User: My target is the Ras-associating domain of human Ras and Rab interactor 2, and my binder is an antibody Fv.

Target sequence: FQNYLRVAFQEVNSGCTGKTLLVRPYITTEDVCQICAEKFKVGDPEEYSLFLFVDETWQQLAEDTYPQKIKAELHSRPQPHIFHFVYKRIKN

Starting design: VH: QVQLVQSGAEVKKPGSSVKVSCKASGYTFTSYEIHWVRQAPGQGLEWIGVINPGEGITAYNQKFKGRATITADKSTSTAYMELSSLRSEDTAVYYCARFAPIFRAKPDDVAVWGQGTLVTVSS VL: QIQLTQSPSSLSASVGDRVTITCSASSSVTYMYWYQQKPGKAPKAWIYKTSNLASGVPSRFSGSGSGTDYTLTISSLQPEDFATYYCQQKYNSLLTFGGGTKVEIK

A model of the two together, with the target as the first chain:
Amino acid sequence: FQNYLRVAFQEVNSGCTGKTLLVRPYITTEDVCQICAEKFKVGDPEEYSLFLFVDETWQQLAEDTYPQKIKAELHSRPQPHIFHFVYKRIKN
Amino acid sequence: QVQLVQSGAEVKKPGSSVKVSCKASGYTFTSYEIHWVRQAPGQGLEWIGVINPGEGITAYNQKFKGRATITADKSTSTAYMELSSLRSEDTAVYYCARFAPIFRAKPDDVAVWGQGTLVTVSS
Amino acid sequence: QIQLTQSPSSLSASVGDRVTITCSASSSVTYMYWYQQKPGKAPKAWIYKTSNLASGVPSRFSGSGSGTDYTLTISSLQPEDFATYYCQQKYNSLLTFGGGTKVEIK
């Protein structure tokens, strides 16, 4: 009933820390952001979002997307991709 | 205007199944989740599960897993909830609802409920 | 999954009274949602994102709280406020409701 999702937390003055979240398999990006806000104890959660870093580019994930589905798609590619899900401020 | 219109009341025998429909109008059906909630007589609200009609992705309250099946038909903008192996305890009003998103909720994104479908299970 | 405990389960109050309903979560949540339900009717959205009134909700209603503790307050109870009020939250794709608070007018 649950899967793991690795999420890095990036804060401007603190560097980057990571947590492995235990999540339901088909949660939305919005749900992941809610979990991250609680786990990383941010006081202003609407100022943060989940981003995907892949192929040297950043993409802010829309709230109605599914990170586990994105992860599965990236893993299914013929060549390995290094990617990170990053919870960070929208304006940084 | 956003509306959810449900199928009519049903009387069922123990051990049978029921399938309740929920037709959506007034918004993009595939962009919002549809939830199912029931209320036994004199009791509170109990969440059954959810579907994302765009992706076909579902999640269920563990209490109903194995008995509840939630589906959607994009061509008719209709969600369905089927409950199998009915018992007298399943007598309730069954609601579909489109709930507000957690963070991006705006005044126009407030929850919309269907009118409810009474399912009576009696021997 | 997160349990929501509403208190009180029922109350009777006079017109003009200040009424406070509480909703306690078993672990921290981000936002609380509130619904009003009158007998024989579907619930209606009442308060969203903890403190925002749904359209058409009178200004005598307010919502507040954070973490595990949330409240719905009616500053001056009116006869039309007779109803049952439910809190609701969503976390990790799971949605839960409080047990409800029935408000009766004396």

What is the site like?

Reply: It is largely acidic. Target Glu30, Asp31, Glu38, Glu46 and Glu63 lie among packing surfaces such as Tyr26, Ile35 and Tyr66. The structures and binding effects here are inferred by computation, not observed.

Binder residues are marked heavy or light and numbered sequentially along each chain; unmarked residues are the target's. The baseline is the best design so far.

User: Does heavy Ile57Leu + light Asn92Tyr sacrifice binding strength?

Reply: Yes, predicted strength falls sharply, so the starting design stays. Heavy Ile57 in CDR-H2 rests against Tyr26 and Tyr66, while light Asn92 in CDR-L3 hydrogen-bonds to the Arg24 backbone. The mutant cannot be placed reliably, and neither swap can be blamed alone.

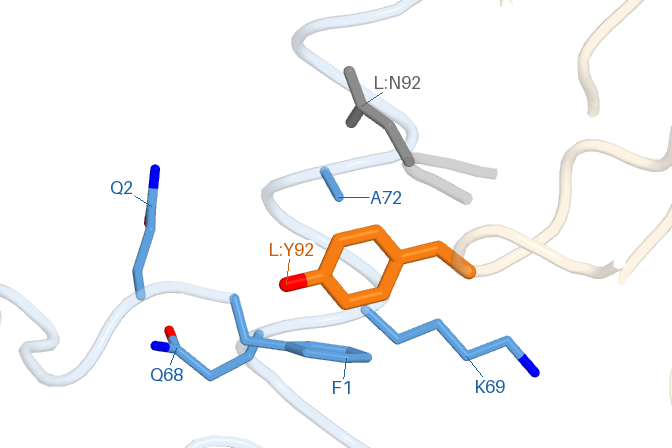
Light Asn92Tyr is shown with the old binder overlaid on the new pose, the old side chain gray, the new orange, and target residues including Gln68 and Lys69 blue. Throughout, dashed lines are the polar contacts of just the one model drawn; some don't hold up in repeat predictions, and the text doesn't count them.

User: Estimate whether light Thr30Ser improves, impairs or maintains binding.

Reply: It likely impairs binding and is dropped. Light Thr30 in CDR-L1 hydrogen-bonds to Glu38. Serine keeps the hydroxyl but lacks the methyl group that may orient it, though the mutant's modelled position is too uncertain to tell.

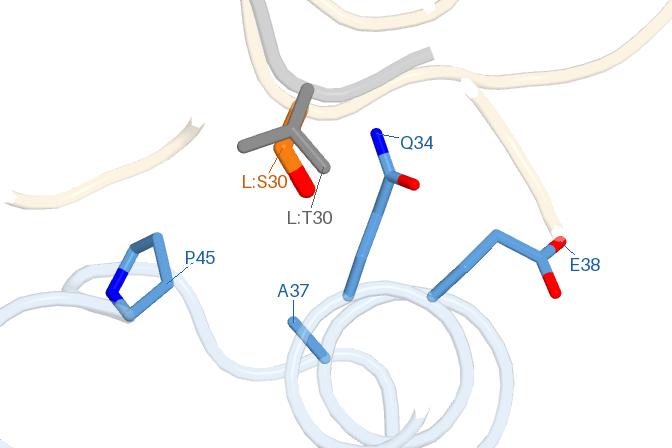
Light Thr30Ser is shown with target Gln34 and Glu38.

User: Is heavy Pro101Lys + light Leu94Met expected to keep, gain or lose binding?

Reply: A large gain is expected, and this mutant becomes the baseline. Heavy position 101 in CDR-H3 only grazes Glu30 either way, and light Met94 gives up leucine's contact with Arg24. Elsewhere, heavy Arg104 gains backbone hydrogen bonds with Glu46, and light Thr30 bonds to Gln34. Removing proline may let the loop settle better, but the two swaps cannot be separated.

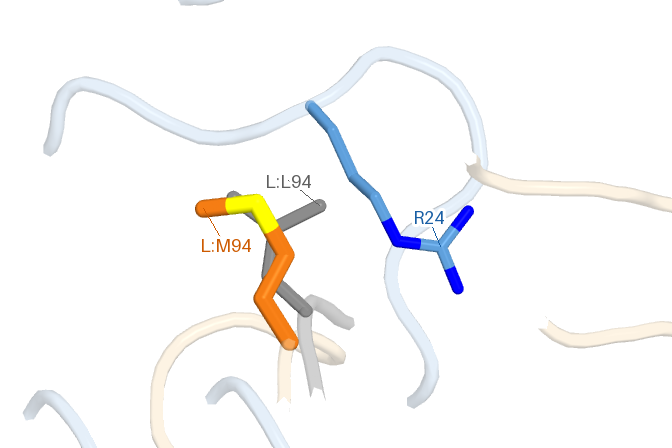
Light Leu94Met is shown with target Arg24.

User: Is light Val29Lys likely to strengthen binding?

Reply: No, it is predicted to weaken it, so valine stays. This CDR-L1 residue goes from skimming Glu38 to forming a salt bridge with it, but heavy Phe103 and heavy Arg104 lose contacts with Glu46. The new charge pair may pull the binder away from more useful interactions.

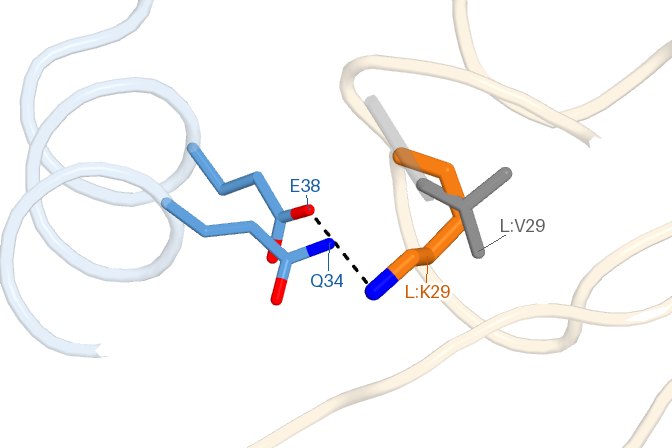
Light Val29Lys is shown with target Gln34 and Glu38.

User: Would the binder bind better or worse after heavy Glu33Phe + heavy Lys101Arg?

Reply: Neither, predicted binding is similar, and the baseline stands. In CDR-H1, heavy Phe33 removes a negative charge near Asp31 and lies against Thr28 and Asp64, while heavy Arg101 pairs with Glu63. Lost contacts elsewhere with Gln34 and Glu38 may cancel those gains.

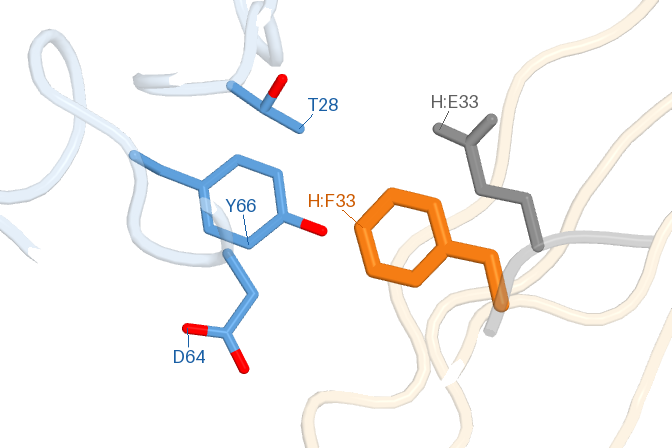
Heavy Glu33Phe is shown with target Thr28, Asp64 and Tyr66.

User: Does light Ser93Lys sacrifice binding strength?

Reply: No, computed strength is preserved, though the swap is not kept. This CDR-L3 position trades a hydrogen bond to Asp31 for packing against Tyr26, which lysine's long chain allows. With shifts elsewhere, the exchange appears even.

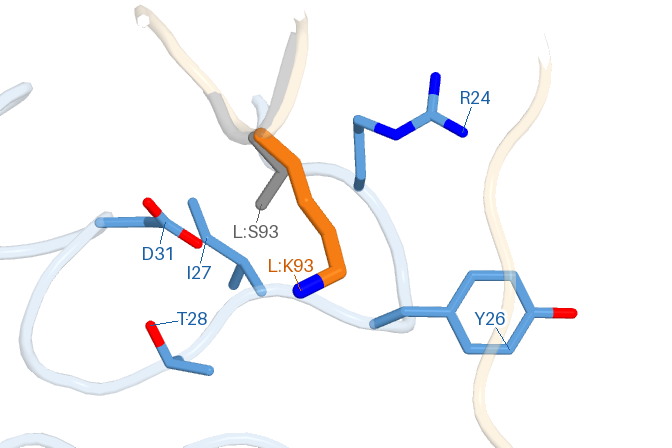
Light Ser93Lys is shown with target Tyr26 and Asp31.

User: Estimate whether light Asn92Tyr alone improves, impairs or maintains binding.

Reply: It is predicted to improve binding and joins the baseline. In the outgoing baseline, light Asn92 touches only Ile35. Tyrosine lies against Arg24, Ile27 and Asp31 and hydrogen-bonds to the Arg24 backbone, so a ring with a polar tip seems to suit this patch. Light Lys90 also gains a salt bridge to Glu30. The earlier loss with this swap may reflect its partner, heavy Ile57Leu, or the different baseline.

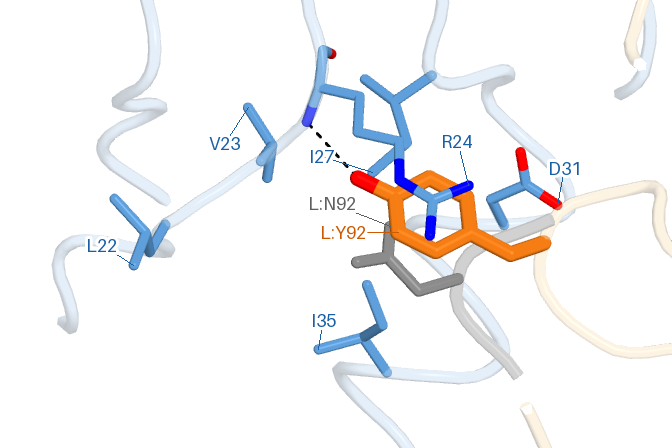
Light Asn92Tyr is shown with target Arg24, Ile27, Asp31 and Ile35.

User: Would binding be better or worse after heavy Ile102Leu?

Reply: Worse, by the prediction, so isoleucine stays. Both residues contact Glu30 from CDR-H3, but leucine, which branches farther from the backbone, loses Gln34. Heavy Arg104 also loses its Glu63 salt bridge and its contact with Ile90, suggesting that the loop shifts.

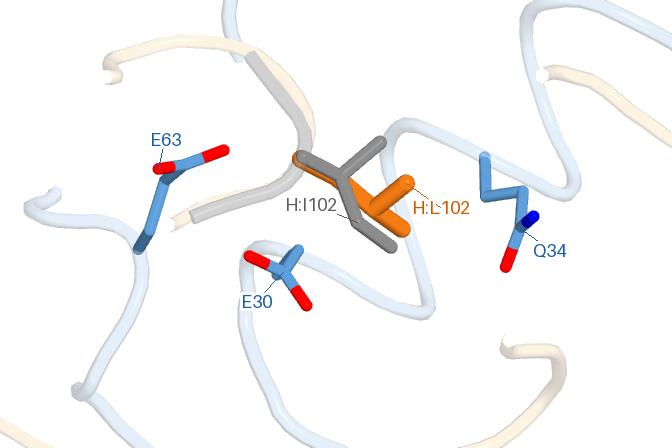
Heavy Ile102Leu is shown with target Glu30, Gln34 and Glu63.

User: Is light Tyr91Ser likely to strengthen binding?

Reply: No, it is predicted to be neutral and is set aside. Serine gives up the ring's packing against Gln34 and Ile35, and neighbouring light Tyr92 loses contacts too. The contacts do not explain why this costs so little.

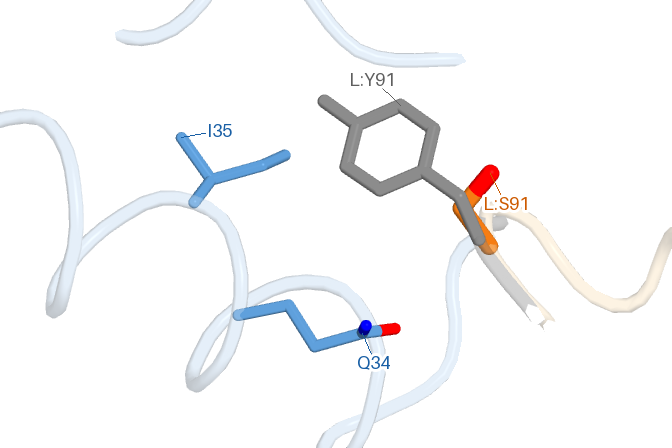
Light Tyr91Ser is shown with target Gln34 and Ile35.

User: Would the binder bind better or worse after heavy Phe103Tyr?

Reply: Neither, modelled binding is similar, and phenylalanine stays. Either ring in CDR-H3 covers Cys33, Gln34, Pro45 and Glu46, although tyrosine loses Glu30. The shared ring probably does the work, with the hydroxyl adding little.

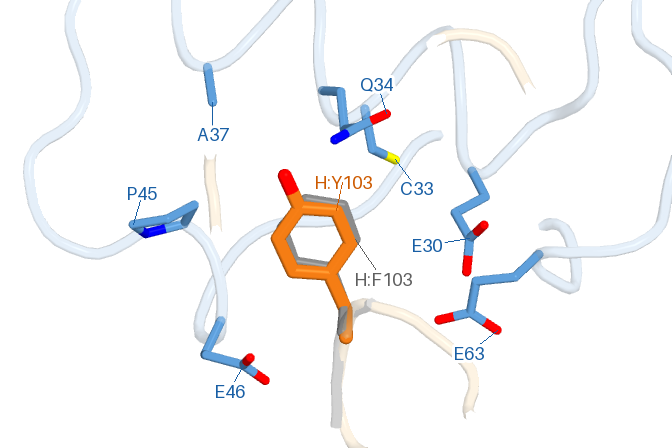
Heavy Phe103Tyr is shown with target Cys33, Gln34, Pro45 and Glu46.

User: Does heavy Asn52Met sacrifice binding strength?

Reply: Yes, predicted strength drops, so the swap is discarded. Heavy Asn52 in CDR-H2 both touches Tyr66 and hydrogen-bonds to it. Methionine keeps only the packing, which suggests that the amide's bond matters.

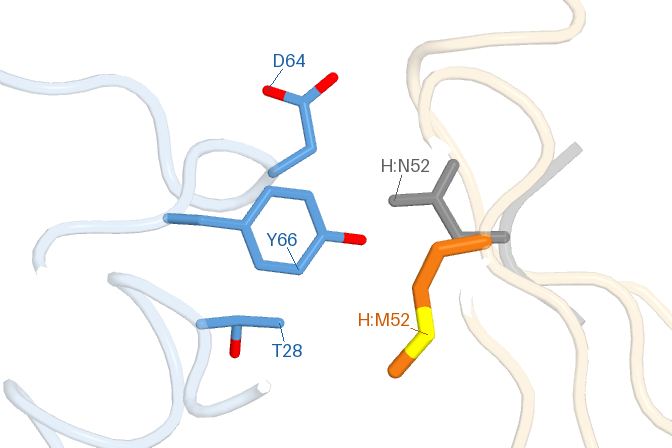
Heavy Asn52Met is shown with target Thr28, Asp64 and Tyr66.

User: Estimate whether light Lys90Ser improves, impairs or maintains binding.

Reply: It is expected to impair binding severely, so lysine stays. From CDR-L3, light Lys90 forms a salt bridge with Glu30 and a backbone hydrogen bond to Gln34. The short, neutral serine loses both, and light Tyr92 comes away from Arg24. A long positive side chain probably anchors this loop to the acidic helix.

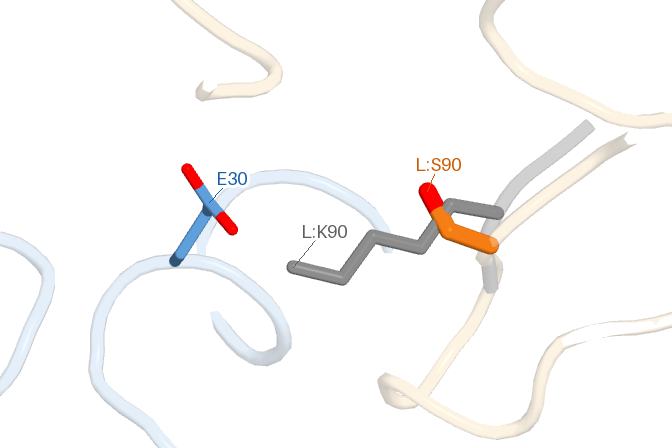
Light Lys90Ser is shown with target Glu30.

User: Is heavy Glu55Trp + light Ser93Lys expected to keep, gain or lose binding?

Reply: It is expected to keep it, leaving the baseline unchanged. Heavy Trp55 in CDR-H2 lies against Tyr66 and Lys69 but forfeits the salt bridge to Lys69. Light Lys93 gains one with Asp31 and reaches Tyr26 and Ile27. Several CDR-H3 contacts disappear, so gains and losses may balance.

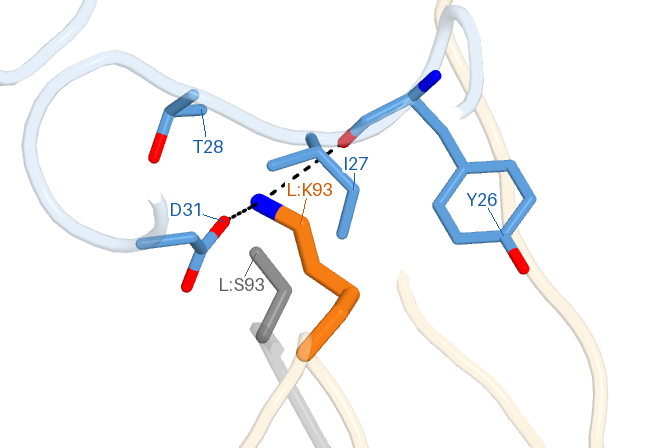
Light Ser93Lys is shown with target Tyr26, Ile27 and Asp31.

User: Is heavy Glu55Val likely to strengthen binding?

Reply: No, the computed effect is neutral, and glutamate stays. Valine still touches Tyr66 but cannot pair with Lys69, so that salt bridge seems dispensable.

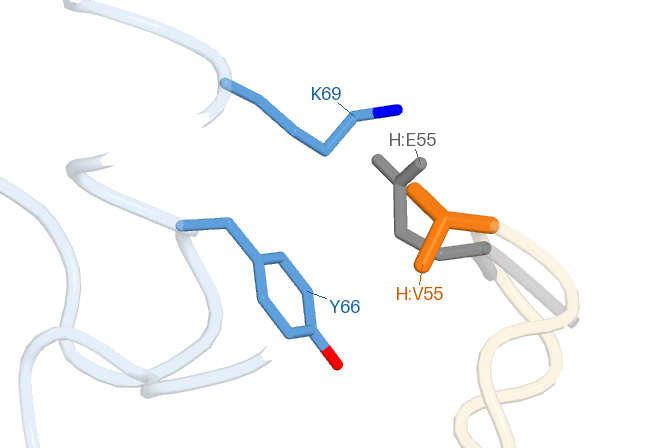
Heavy Glu55Val is shown with target Tyr66 and Lys69.

User: Would the binder bind better or worse after heavy Glu33Gln?

Reply: Slightly better, as modelled, and this mutant becomes the baseline. Heavy Glu33 has no consistent partner, and glutamine only brushes Thr28 and Tyr66. Removing a negative charge beside an acidic surface may help, though the earlier mutant containing heavy Phe33 shows no net gain. Elsewhere, light Tyr91 gains a hydrogen bond to Glu38.

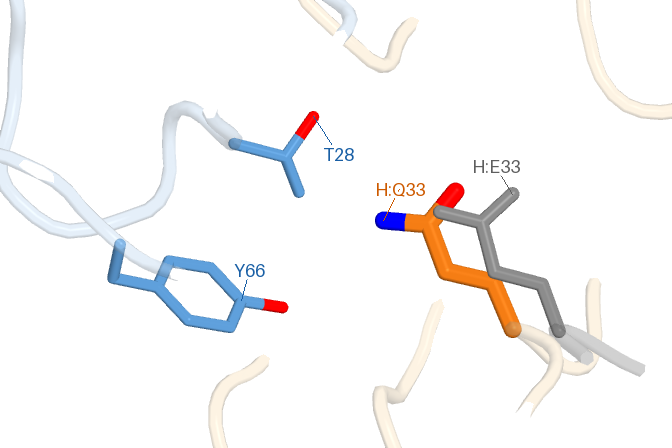
Heavy Glu33Gln is shown with target Thr28 and Tyr66.

User: Does heavy Ile102Leu + light Tyr92Met sacrifice binding strength?

Reply: No, predicted strength is preserved, but neither swap is kept. Light Met92 retains Ile27 and Ile35 while losing tyrosine's hydrogen bonds to the Leu22 and Arg24 backbones. Heavy Leu102 here reaches Gln34, which it misses when tried alone. Leucine's effect thus seems to depend on its surroundings.

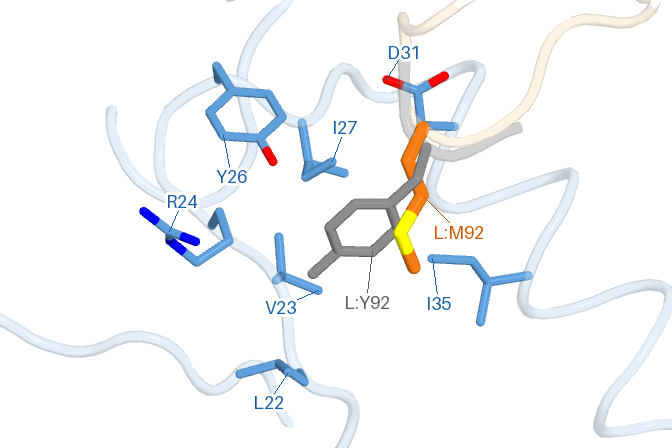
Light Tyr92Met is shown with target Leu22, Arg24, Ile27 and Ile35.

User: Which design is best overall?

Reply: The one carrying heavy Glu33Gln + heavy Pro101Lys + light Asn92Tyr + light Leu94Met. It is predicted to bind far better than the start, with a confidently modelled interface.

Final design: VH: QVQLVQSGAEVKKPGSSVKVSCKASGYTFTSYQIHWVRQAPGQGLEWIGVINPGEGITAYNQKFKGRATITADKSTSTAYMELSSLRSEDTAVYYCARFAKIFRAKPDDVAVWGQGTLVTVSS VL: QIQLTQSPSSLSASVGDRVTITCSASSSVTYMYWYQQKPGKAPKAWIYKTSNLASGVPSRFSGSGSGTDYTLTISSLQPEDFATYYCQQKYYSMLTFGGGTKVEIK

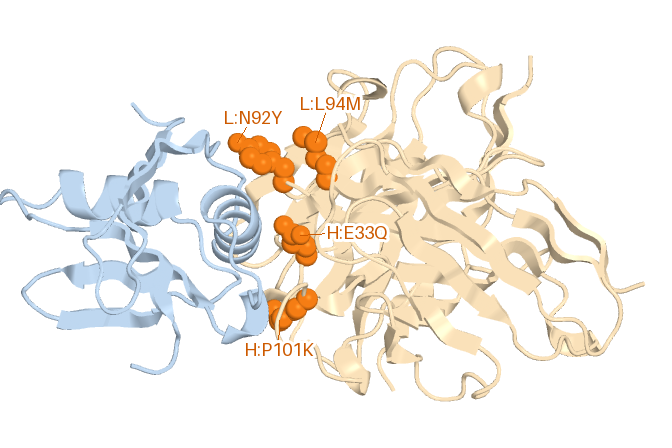
The final complex shows the target in pale blue, the binder in pale orange and the changed side chains as orange spheres.

User: What does this target want from a binder?

Reply: The predictions favor positive side chains facing its acids, most clearly light Lys90 at Glu30. Heavy Arg104 at Glu63 and light Lys49 at Glu46 fit that pattern, though neither is swapped. They also favor a large side chain such as tyrosine at light 92, an aromatic ring at heavy 103, isoleucine at heavy 102 and a hydrogen-bonding partner for Tyr66 at heavy 52. Heavy Lys101 and light Met94 are favored as a pair, and glutamine at heavy 33 slightly. Heavy 55, light 91 and light 93 tolerate the changes tried.

The predictions argue against shrinking light Lys90 or light Thr30 to serine, and against lysine at light 29, where a new salt bridge comes with lost CDR-H3 contacts.